User: The target is a type VI secretion protein from Paraburkholderia sp.

Target sequence: MAAVCLAGLGGCSMLFPSGDKVKWDELTLAASDEANNDSPVAVDVVFVTDKTLLARVAELPASKWFAVRGDLAATFPDSIRYQSWELVPGQRLVVPGEKLRGPRVAGVFVFADYSGPGANRVRVERFNGRLVVQLGDNAFSVSSVK

Starting antibody Fv, each chain numbered sequentially: VH: EVQLQESGPSLVKPSQTLSLTCSVTGDSSTNAPRSWIRKFPGNKLEYMGYIKYADETFYHPSLKSRISITRDTSKNQYYLQLNSVTTEDTATYYCARRYGYYWGQGTSVTVSS VL: DIVLTQSPATLSVTPGDSVSLSCRASQSVKRYLHWYQQKSHESPRLLIKYASIRRSGIPSRFSGSGSGTDFTLSINSVETEDFGMYFCQQAFGLLITFGGGTKLEIK

Predicted starting complex, target first:
Amino acid sequence: MAAVCLAGLGGCSMLFPSGDKVKWDELTLAASDEANNDSPVAVDVVFVTDKTLLARVAELPASKWFAVRGDLAATFPDSIRYQSWELVPGQRLVVPGEKLRGPRVAGVFVFADYSGPGANRVRVERFNGRLVVQLGDNAFSVSSVK
Amino acid sequence: EVQLQESGPSLVKPSQTLSLTCSVTGDSSTNAPRSWIRKFPGNKLEYMGYIKYADETFYHPSLKSRISITRDTSKNQYYLQLNSVTTEDTATYYCARRYGYYWGQGTSVTVSS
Amino acid sequence: DIVLTQSPATLSVTPGDSVSLSCRASQSVKRYLHWYQQKSHESPRLLIKYASIRRSGIPSRFSGSGSGTDFTLSINSVETEDFGMYFCQQAFGLLITFGGGTKLEIK
């Protein structure tokens, strides 16, 4: 469907929704028995609706995201939202997909607050099926399973 | 298999220093905090403190003036030193990994003149 | 200091009974609460970590629940090897502390 722009009347994006709808059936978070040196780990799923802010969030390591997330969400309340969980080693948690619904996204990231090095950030590429976050000993992975 | 084993004297006189060794096998003494825990007569457990990577330590506030936890990585051992002991320090002493994921066998120490 | 109060102090049961042991914290420790078993002449053994995560190798009859200030260790169908002392421990505060213990004994 082609966008129609009218000069002096407003932006084209208001006529045609952009971004992807989040349609996961569920989110599974699973932590290995020795995850994060047998220590709790915070996990944020971050929903970004604005392409400009997407580029900014894409540059943040988890350590910075967790430090600034409150300020970012307060500054950009219509563009960034997140949901948070804390996993202890050995824990498995299933979140119904209904709890993850929201406005169309330009992108989604998962951050995990590991104490070790690395960005600890994964960009989510698929928005349907079962989203799985596997928290390993010193790193995590994100996958989507039908 | 991870194993922790305490060694040291079973009898110490008041005012002396209690010194104990924890020997670690099947694991590196530097891959997690290494702690000392004691059990008093009457089944009261007390977490005494730990040593972690870079020899960073934490000590129970009531023991801070007289406790020292140290490590020798070449021997895969760590140590408890408790100065100026009294009969109130009579207990079974355990070395442990972190909060208590693994425990040693324990060594009974009596402080008596 | 975060005080952990275990109740009852002693619990007398017949093998096959199901029991619940209580641990109450003086302030929230979130899920950072661990359960240990200590039999006579043995070292403590970690049963449940982080309130509800059973350590590998621990029988499924042991389970833990709770968060914040109120925690429960449940033993479904007590076996003869289960008699002994049970301790809770919080590792939320900088100073780790233990409860006073519950003795599980044969009636």
């Amino acid at each position: 469907m082609a966008a129609v722009c009218l000069a002096g009347l407003g932006g084209c994006s208001m006529l045609f929704p952009s971004g992807d709808k989040v349609k996961w059936d569920e989110l599974t978070l699973a932590a290995s028995d020795e995850a994060n040196n047998d220590s709790p780990v915070a996990v944020d799923v971050v929903f970004v609706t604005d392409k400009t802010l997407l580029a900014r969030v894409a540059e943040l390591p988890a350590s910075k995201w967790f430090a600034v997330r409150g300020d970012l969400a307060a500054t950009f309340p219509d563009s960034i939202r997140y949901q948070s969980w804390e996993l202890v080693p050995g824990q498995r948690l299933v979140v119904p997909g209904e709890k993850l619904r929201g406005p169309r996204v330009a992108g989604v990231f998962v951050f995990a607050d590991y104490s070790g090095p690395g960005a600890n950030r994964v960009r989510v590429e698929r928005f349907n099926g079962r989203l799985v976050v596997q928290l390993g000993d010193n790193a995590f992975s994100v996958s989507s399973v039908k | 298999e991870v194993q922790l084993q305490e060694s040291g004297p079973s009898l110490v006189k008041p005012s002396q220093t209690l010194s104990l060794t924890c020997s670690v096998t099947g694991d590196s003494s530097t891959n997690a905090p290494r702690s000392w825990i004691r059990k008093f007569p009457g089944n009261k457990l007390e977490y005494m403190g730990y040593i972690k990577y870079a020899d960073e330590t934490f000590y129970h506030p009531s023991l801070k003036s007289r406790i020292s936890i140290t490590r020798d990585t070449s021997k895969n051992q760590y140590y408890l030193q408790l100065n100026s002991v009294t009969t109130e320090d009579t207990a079974t002493y355990y070395c442990a990994r972190r909060y208590g994921y693994y425990w040693g066998q324990g060594t009974s120490v009596t402080v008596s003149s | 200091d975060i005080v952990l109060t275990q109740s009852p102090a002693t619990l007398s049961v017949t093998p096959g009974d199901s029991v619940s042991l209580s641990c109450r914290a003086s302030q929230s420790v979130k899920r950072y609460l661990h359960w240990y078993q200590q039999k006579s002449h043995e070292s403590p053994r970690l049963l449940i970590k982080y309130a509800s995560i059973r350590r590998s190798g621990i029988p499924s009859r042991f389970s833990g629940s709770g968060s914040g200030t109120d925690f429960t260790l449940s033993i479904n169908s007590v076996e003869t090897e289960d008699f002994g002392m049970y301790f809770c421990q919080q590792a939320f505060g900088l100073l780790i502390t233990f409860g006073g213990g519950t003795k599980l004994e044969i009636k």

Advisor: All structures and binding effects here are predictions from modelled interfaces, not measurements.

User: The first step pairs HC Y99H with LC I53R. HC Y99, in CDR-H3, hydrogen-bonds to and lies against target D38; LC I53, in CDR-L2, rests on target V88, G90 and Q91. What happens?

Advisor: Predicted affinity decreases, so the parent sequence stays. The model cannot place this variant reliably, and either swap could be responsible.

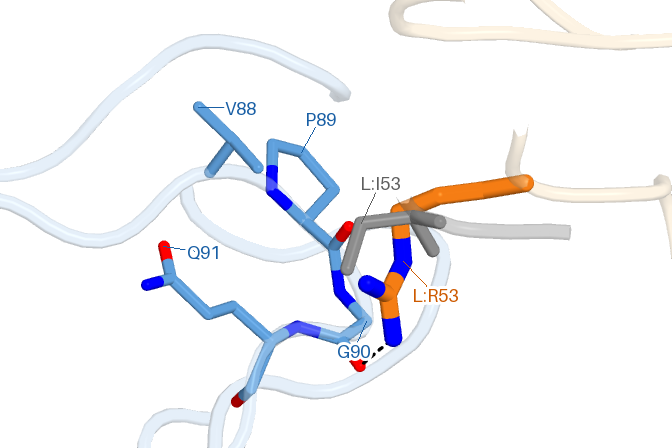
LC I53R near target V88, P89, G90 and Q91, with the old side chain gray, the new one orange and target residues blue. Throughout, dashed lines are the polar contacts of just the one model drawn; the discussion ignores those that don't recur across predictions.

User: What about LC I53R with HC R98L? HC R98 hydrogen-bonds to target S39 and the N37 backbone.

Advisor: This underperforms in silico too, with no dependable pose. Leucine cannot make arginine's hydrogen bonds, but the shared LC swap is also a suspect.

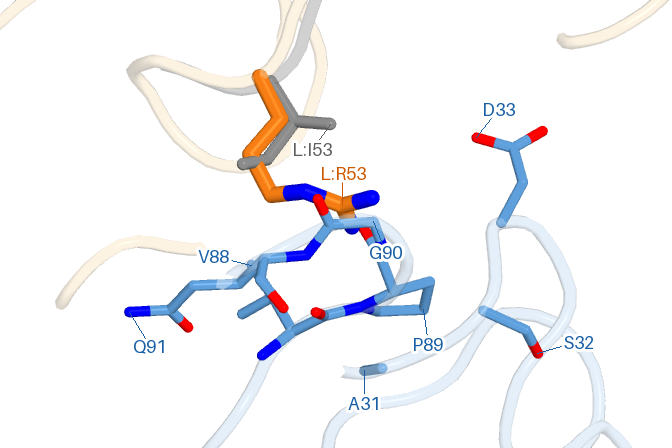
LC I53R, overlaid on the parent pose, near target D33, V88 and P89.

User: And HC D55G, at a CDR-H2 position with no lasting target contact?

Advisor: Predicted affinity is about the same, and the swap is not kept. The glycine makes no contact either, although HC Y101 now leans on target D38.

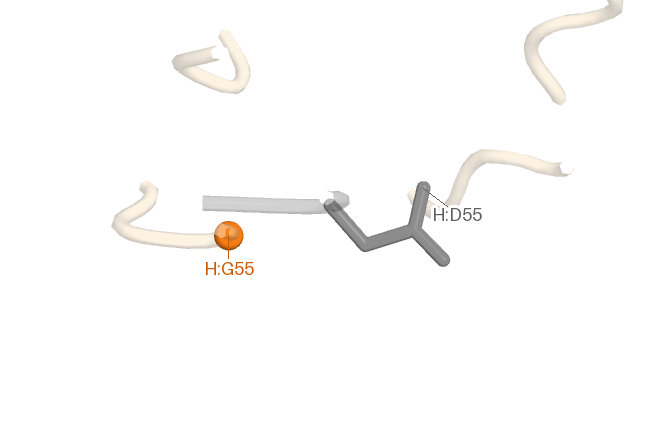
HC D55G, with no target residue close enough to show.

User: Next come HC P33D, R34W and Y101G with LC I53R. The two CDR-H1 residues have no steady contacts, HC Y101 hydrogen-bonds to target D33, and LC I53 covers target V88, G90 and Q91.

Advisor: This is expected to be a stronger binder and becomes the parent sequence. The pose shifts, and LC R53 forms a salt bridge with target D33 and a hydrogen bond to the P89 backbone. The three new HC residues make no steady contact.

HC N31 gains contact with target G116, and HC R97 with N37. Hydrogen bonds from HC R98 to target S39 and HC Y99 to D38 disappear, as does LC K30's salt bridge to E86. Arginine plausibly replaces the tyrosine as target D33's partner, but given its earlier showings, any benefit seems to depend on the accompanying swaps.

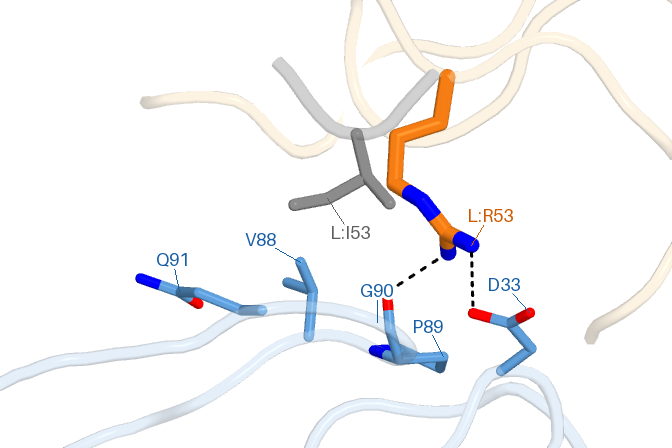
LC I53R beside target D33, P89 and G90.

User: How do HC Y53T and Y102D fare? HC Y53, in CDR-H2, sits against target P117, while HC Y102 has no regular partner.

Advisor: They give a poorer predicted binder whose placement is uncertain. Aromatic rings stack well on proline, which threonine cannot reproduce, though the added aspartate may matter too.

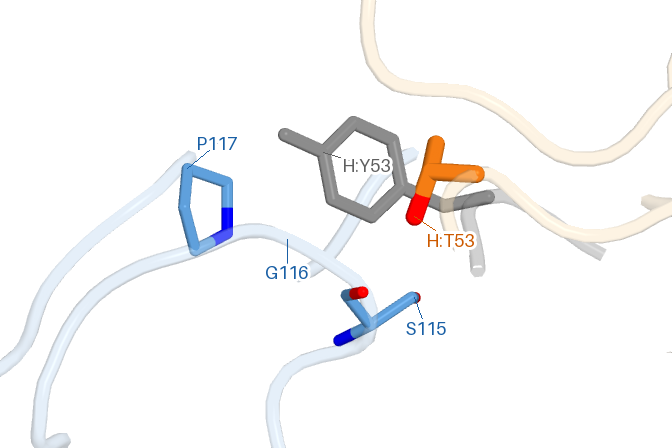
HC Y53T, overlaid on the parent pose, near target S115, G116 and P117.

User: Consider HC S28T and G100N with LC Y32D and Y50G. The HC residues graze target N37 and D38, respectively. Both LC tyrosines contact target P40 and V88; Y32 also hydrogen-bonds to E86, while Y50 touches P89 and hydrogen-bonds to the D38 backbone.

Advisor: Predicted affinity decreases sharply, and no convincing pose emerges. Removing both rings probably uncovers the hydrophobic patch, and the aspartate may repel target E86, but no swap is isolated.

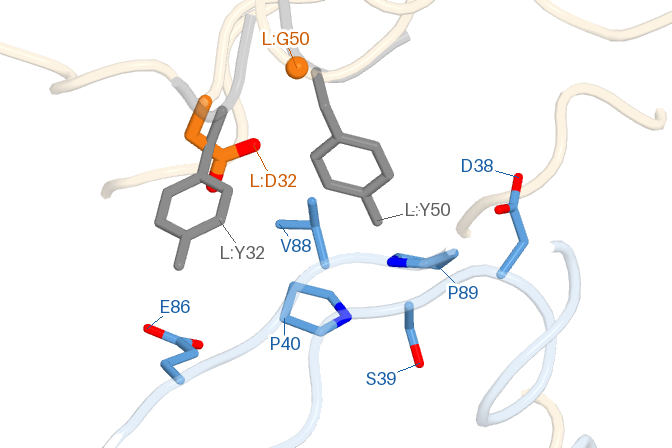
LC Y50G and Y32D, overlaid on the parent pose, near target P40, E86, V88 and P89.

User: What does LC A91T do? This CDR-L3 alanine has no steady target contact.

Advisor: The prediction is essentially unchanged. Threonine finds no partner either, and the parent sequence stands.

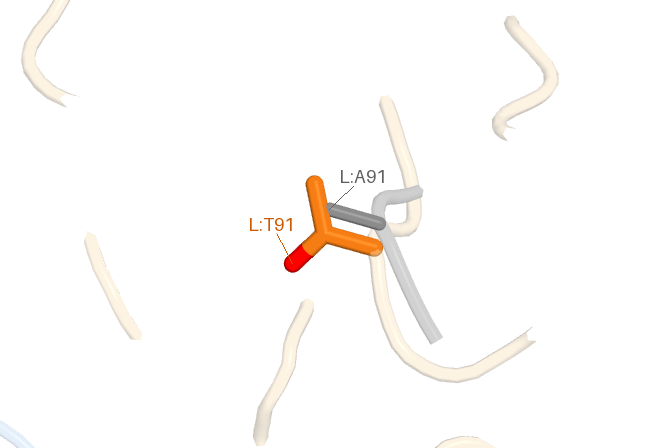
LC A91T, with no target residue within drawing range.

User: Take HC S28N, A32I and G100L with LC R53V. HC S28 and A32 brush target N37, HC G100 brushes D38, and LC R53 bonds to D33 and the P89 backbone.

Advisor: The variant is much less likely to bind, by the model, and its pose is unresolved. Valine cannot form the salt bridge, and the larger HC residues may crowd the target's N37–D38 loop.

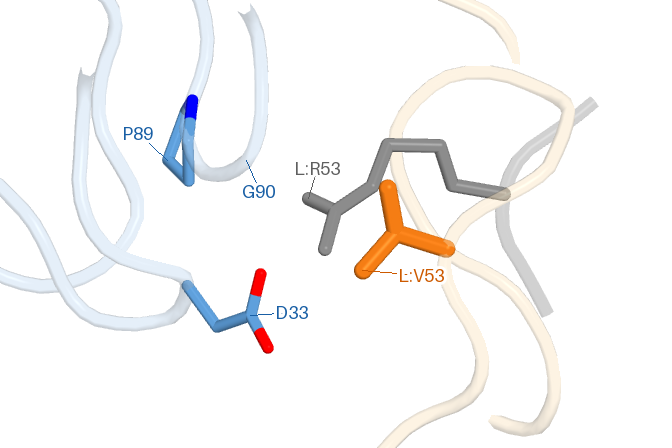
LC R53V near target D33, P89 and G90.

User: And HC N31S with LC Y32K? HC N31 contacts target G116 and has a backbone hydrogen bond with N37. LC Y32 meets target P40, V88 and E86.

Advisor: This is expected to be a far weaker binder, with no trustworthy placement. Lysine could in principle pair with target E86, but lacks a flat face for P40 and V88. The shorter serine may also cost contact.

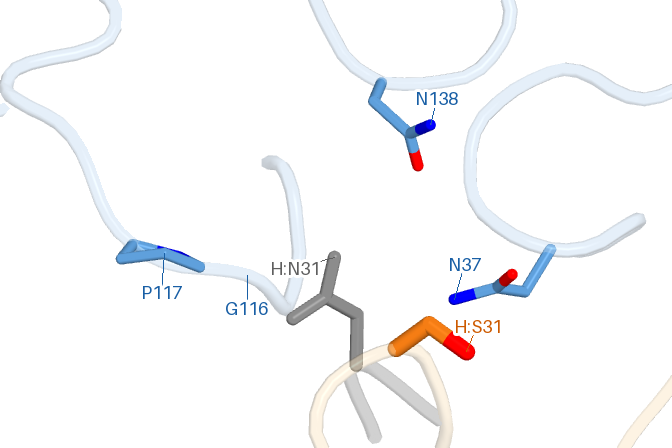
HC N31S, overlaid on the parent pose, near target N37, G116 and P117.

User: Now HC S28R, N31D and G100Y join LC Y50I. HC S28 and G100 skim target N37 and D38, HC N31 meets N37 and G116, and LC Y50 spans D38, P40, V88 and P89.

Advisor: The combination underperforms badly in silico and cannot be positioned with confidence. Isoleucine is hydrophobic but lacks tyrosine's reach and hydroxyl. Crowding at HC 28 or 100, or the new charge at HC 31, could also contribute.

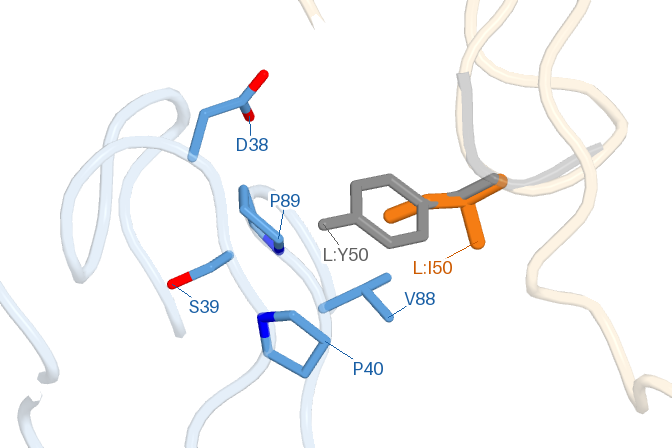
LC Y50I, overlaid on the parent pose, near target D38, P40, V88 and P89.

User: What about HC A32M alone, where alanine lightly touches target N37?

Advisor: It is a poorer predicted binder, without a settled pose. A long side chain may not fit at this point in CDR-H1.

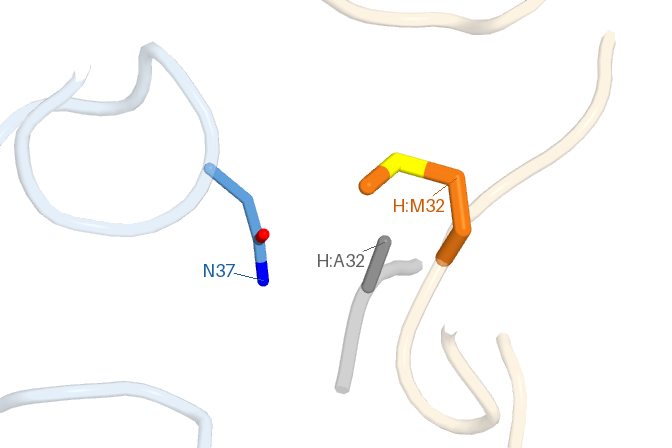
HC A32M next to target N37.

User: Suppose HC Y53H, R97K and Y99E come with LC Y32W. HC Y53 touches target P117, HC R97 touches N37 and hydrogen-bonds to its backbone, and HC Y99 lies along D38, S39 and P40. LC Y32 contacts target P40, V88 and E86.

Advisor: Predicted affinity decreases steeply, leaving the pose in doubt. Glutamate beside target D38 may be repelled, and tryptophan lacks the hydroxyl for E86. With several contacts altered together, the blame cannot be assigned.

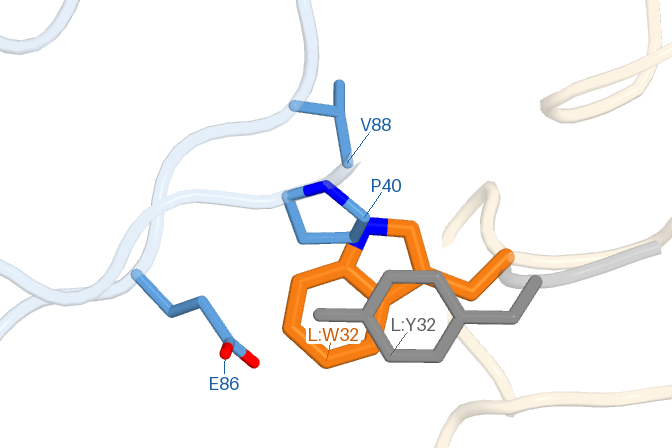
LC Y32W near target P40, E86 and V88.

User: How about LC R31N with LC A91T? LC R31, in CDR-L1, lies against target V88; LC A91 has no partner.

Advisor: The pair outperforms the parent sequence in silico, and both swaps carry forward. LC N31 only grazes target V88, LC T91 makes no steady contact, and framework residue LC K49 regains a hydrogen bond to the target D33 backbone. Since A91T alone was neutral, R31N is the likelier cause, perhaps by removing a bulky charge beside a hydrophobic residue.

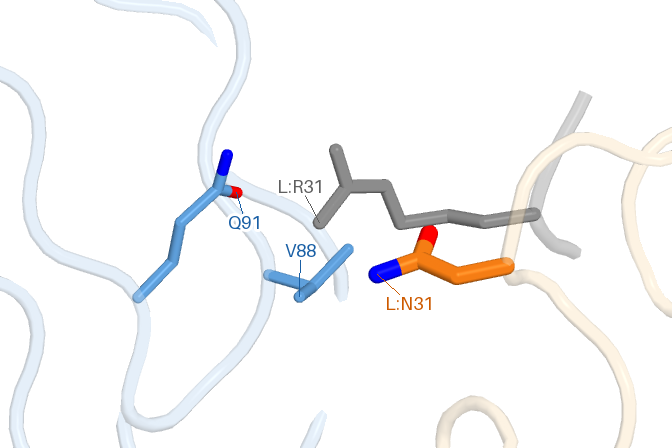
LC R31N near target V88 and Q91.

User: And HC A32P with HC A54D? The first alanine brushes target N37; the second, in CDR-H2, has no steady contact.

Advisor: Predicted affinity increases, making this the parent sequence. The new residues add no contacts themselves, but HC T30 gains hydrogen bonds with target N37 and N138, and HC N31 reaches S115. Compact, rigid proline may shape CDR-H1 helpfully where methionine seemed not to fit, although the aspartate's share is unknown.

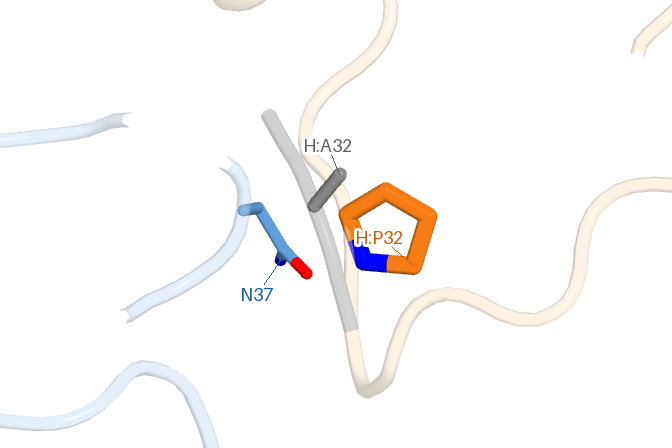
HC A32P next to target N37.

User: What follows from LC I96F, at a CDR-L3 position without steady target contact?

Advisor: It is a better predicted binder and is kept. Phenylalanine makes no steady target contact either, so the contacts do not explain the gain. Better packing between HC and LC is one possibility.

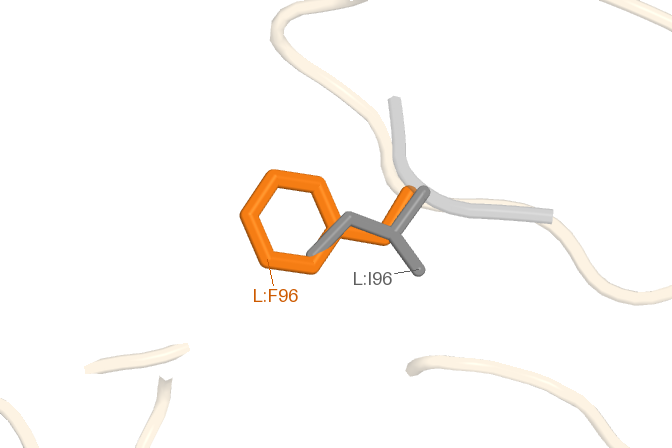
LC I96F, with no target residue near enough to draw.

User: What of HC T30M with HC Y99L? HC T30 hydrogen-bonds with target N37 and N138, and HC Y99 covers D38, S39 and P40.

Advisor: By the model, this variant is less likely to bind, so it is dropped. HC M30 lies against target N138 with a backbone hydrogen bond but loses the N37 bond, and HC L99 reaches only D38. HC N31 trades target S115 and G116 for P117. The bonds from HC R98 to target S39 and LC K30 to E86 return, apparently too little to offset the lost coverage.

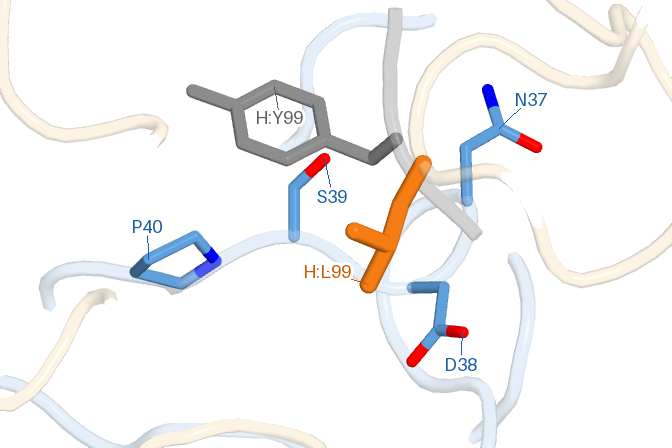
HC Y99L near target N37, D38, S39 and P40.

User: And LC F92Y, another CDR-L3 residue with no regular target partner?

Advisor: Predicted affinity holds roughly level. The added hydroxyl finds no steady contact, and the swap is not kept.

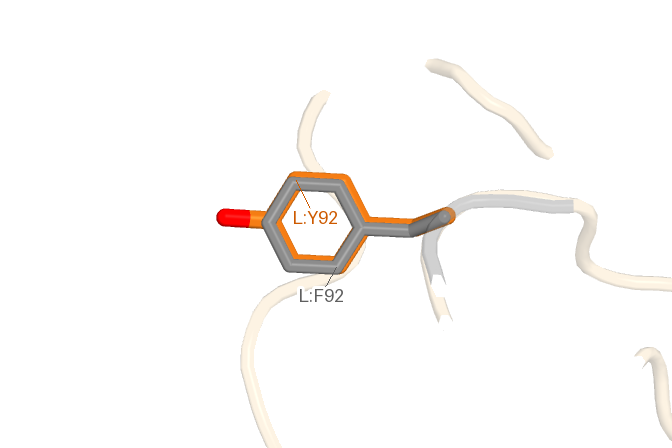
LC F92Y, with no target residue close enough to display.

User: Which design comes out best, and what does this target want?

Advisor: The best carries HC A32P, P33D, R34W, A54D and Y101G, with LC R31N, I53R, A91T and I96F. It is expected to be a far stronger binder than the start, with moderate confidence in the modelled interface.

Final sequence: VH: EVQLQESGPSLVKPSQTLSLTCSVTGDSSTNPDWSWIRKFPGNKLEYMGYIKYDDETFYHPSLKSRISITRDTSKNQYYLQLNSVTTEDTATYYCARRYGGYWGQGTSVTVSS VL: DIVLTQSPATLSVTPGDSVSLSCRASQSVKNYLHWYQQKSHESPRLLIKYASRRRSGIPSRFSGSGSGTDFTLSINSVETEDFGMYFCQQTFGLLFTFGGGTKLEIK

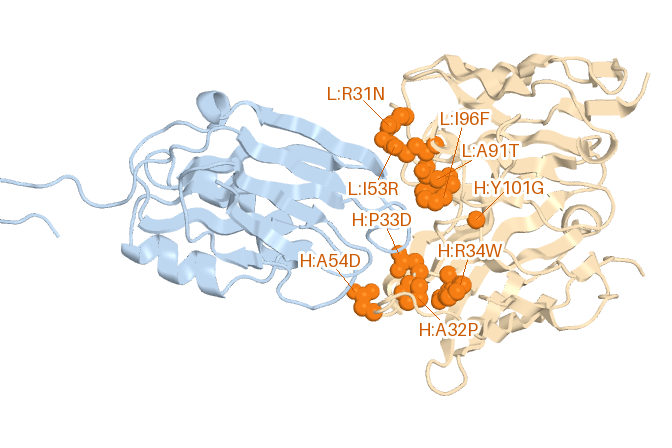
The final complex, with the target pale blue, the binder pale orange and side chains that differ from the start as orange spheres.

The predictions favor tyrosines at LC 32 and 50 over target P40, V88 and P89, with hydrogen bonds to E86 and the D38 backbone. They also favor tyrosine at HC 99 along target D38 to P40, and at HC 53 against G116 and P117.

Basic side chains suit the acidic loop and its neighbors: LC K49 pairs with target D38, HC R97 holds the N37 backbone, and LC R53, in the final pose, bonds to the P89 and G90 backbone. Small polar residues at HC 30 and 31 engage target N37, N138 and S115, with compact proline beside them. Away from the contacts, phenylalanine is preferred to isoleucine at LC 96.

The predictions argue against long side chains at HC 32 and, less directly, against replacing the interface tyrosines, enlarging HC G100 or putting acids beside target D38 and E86. Those last cautions come from combined swaps, so they are less certain for any single position.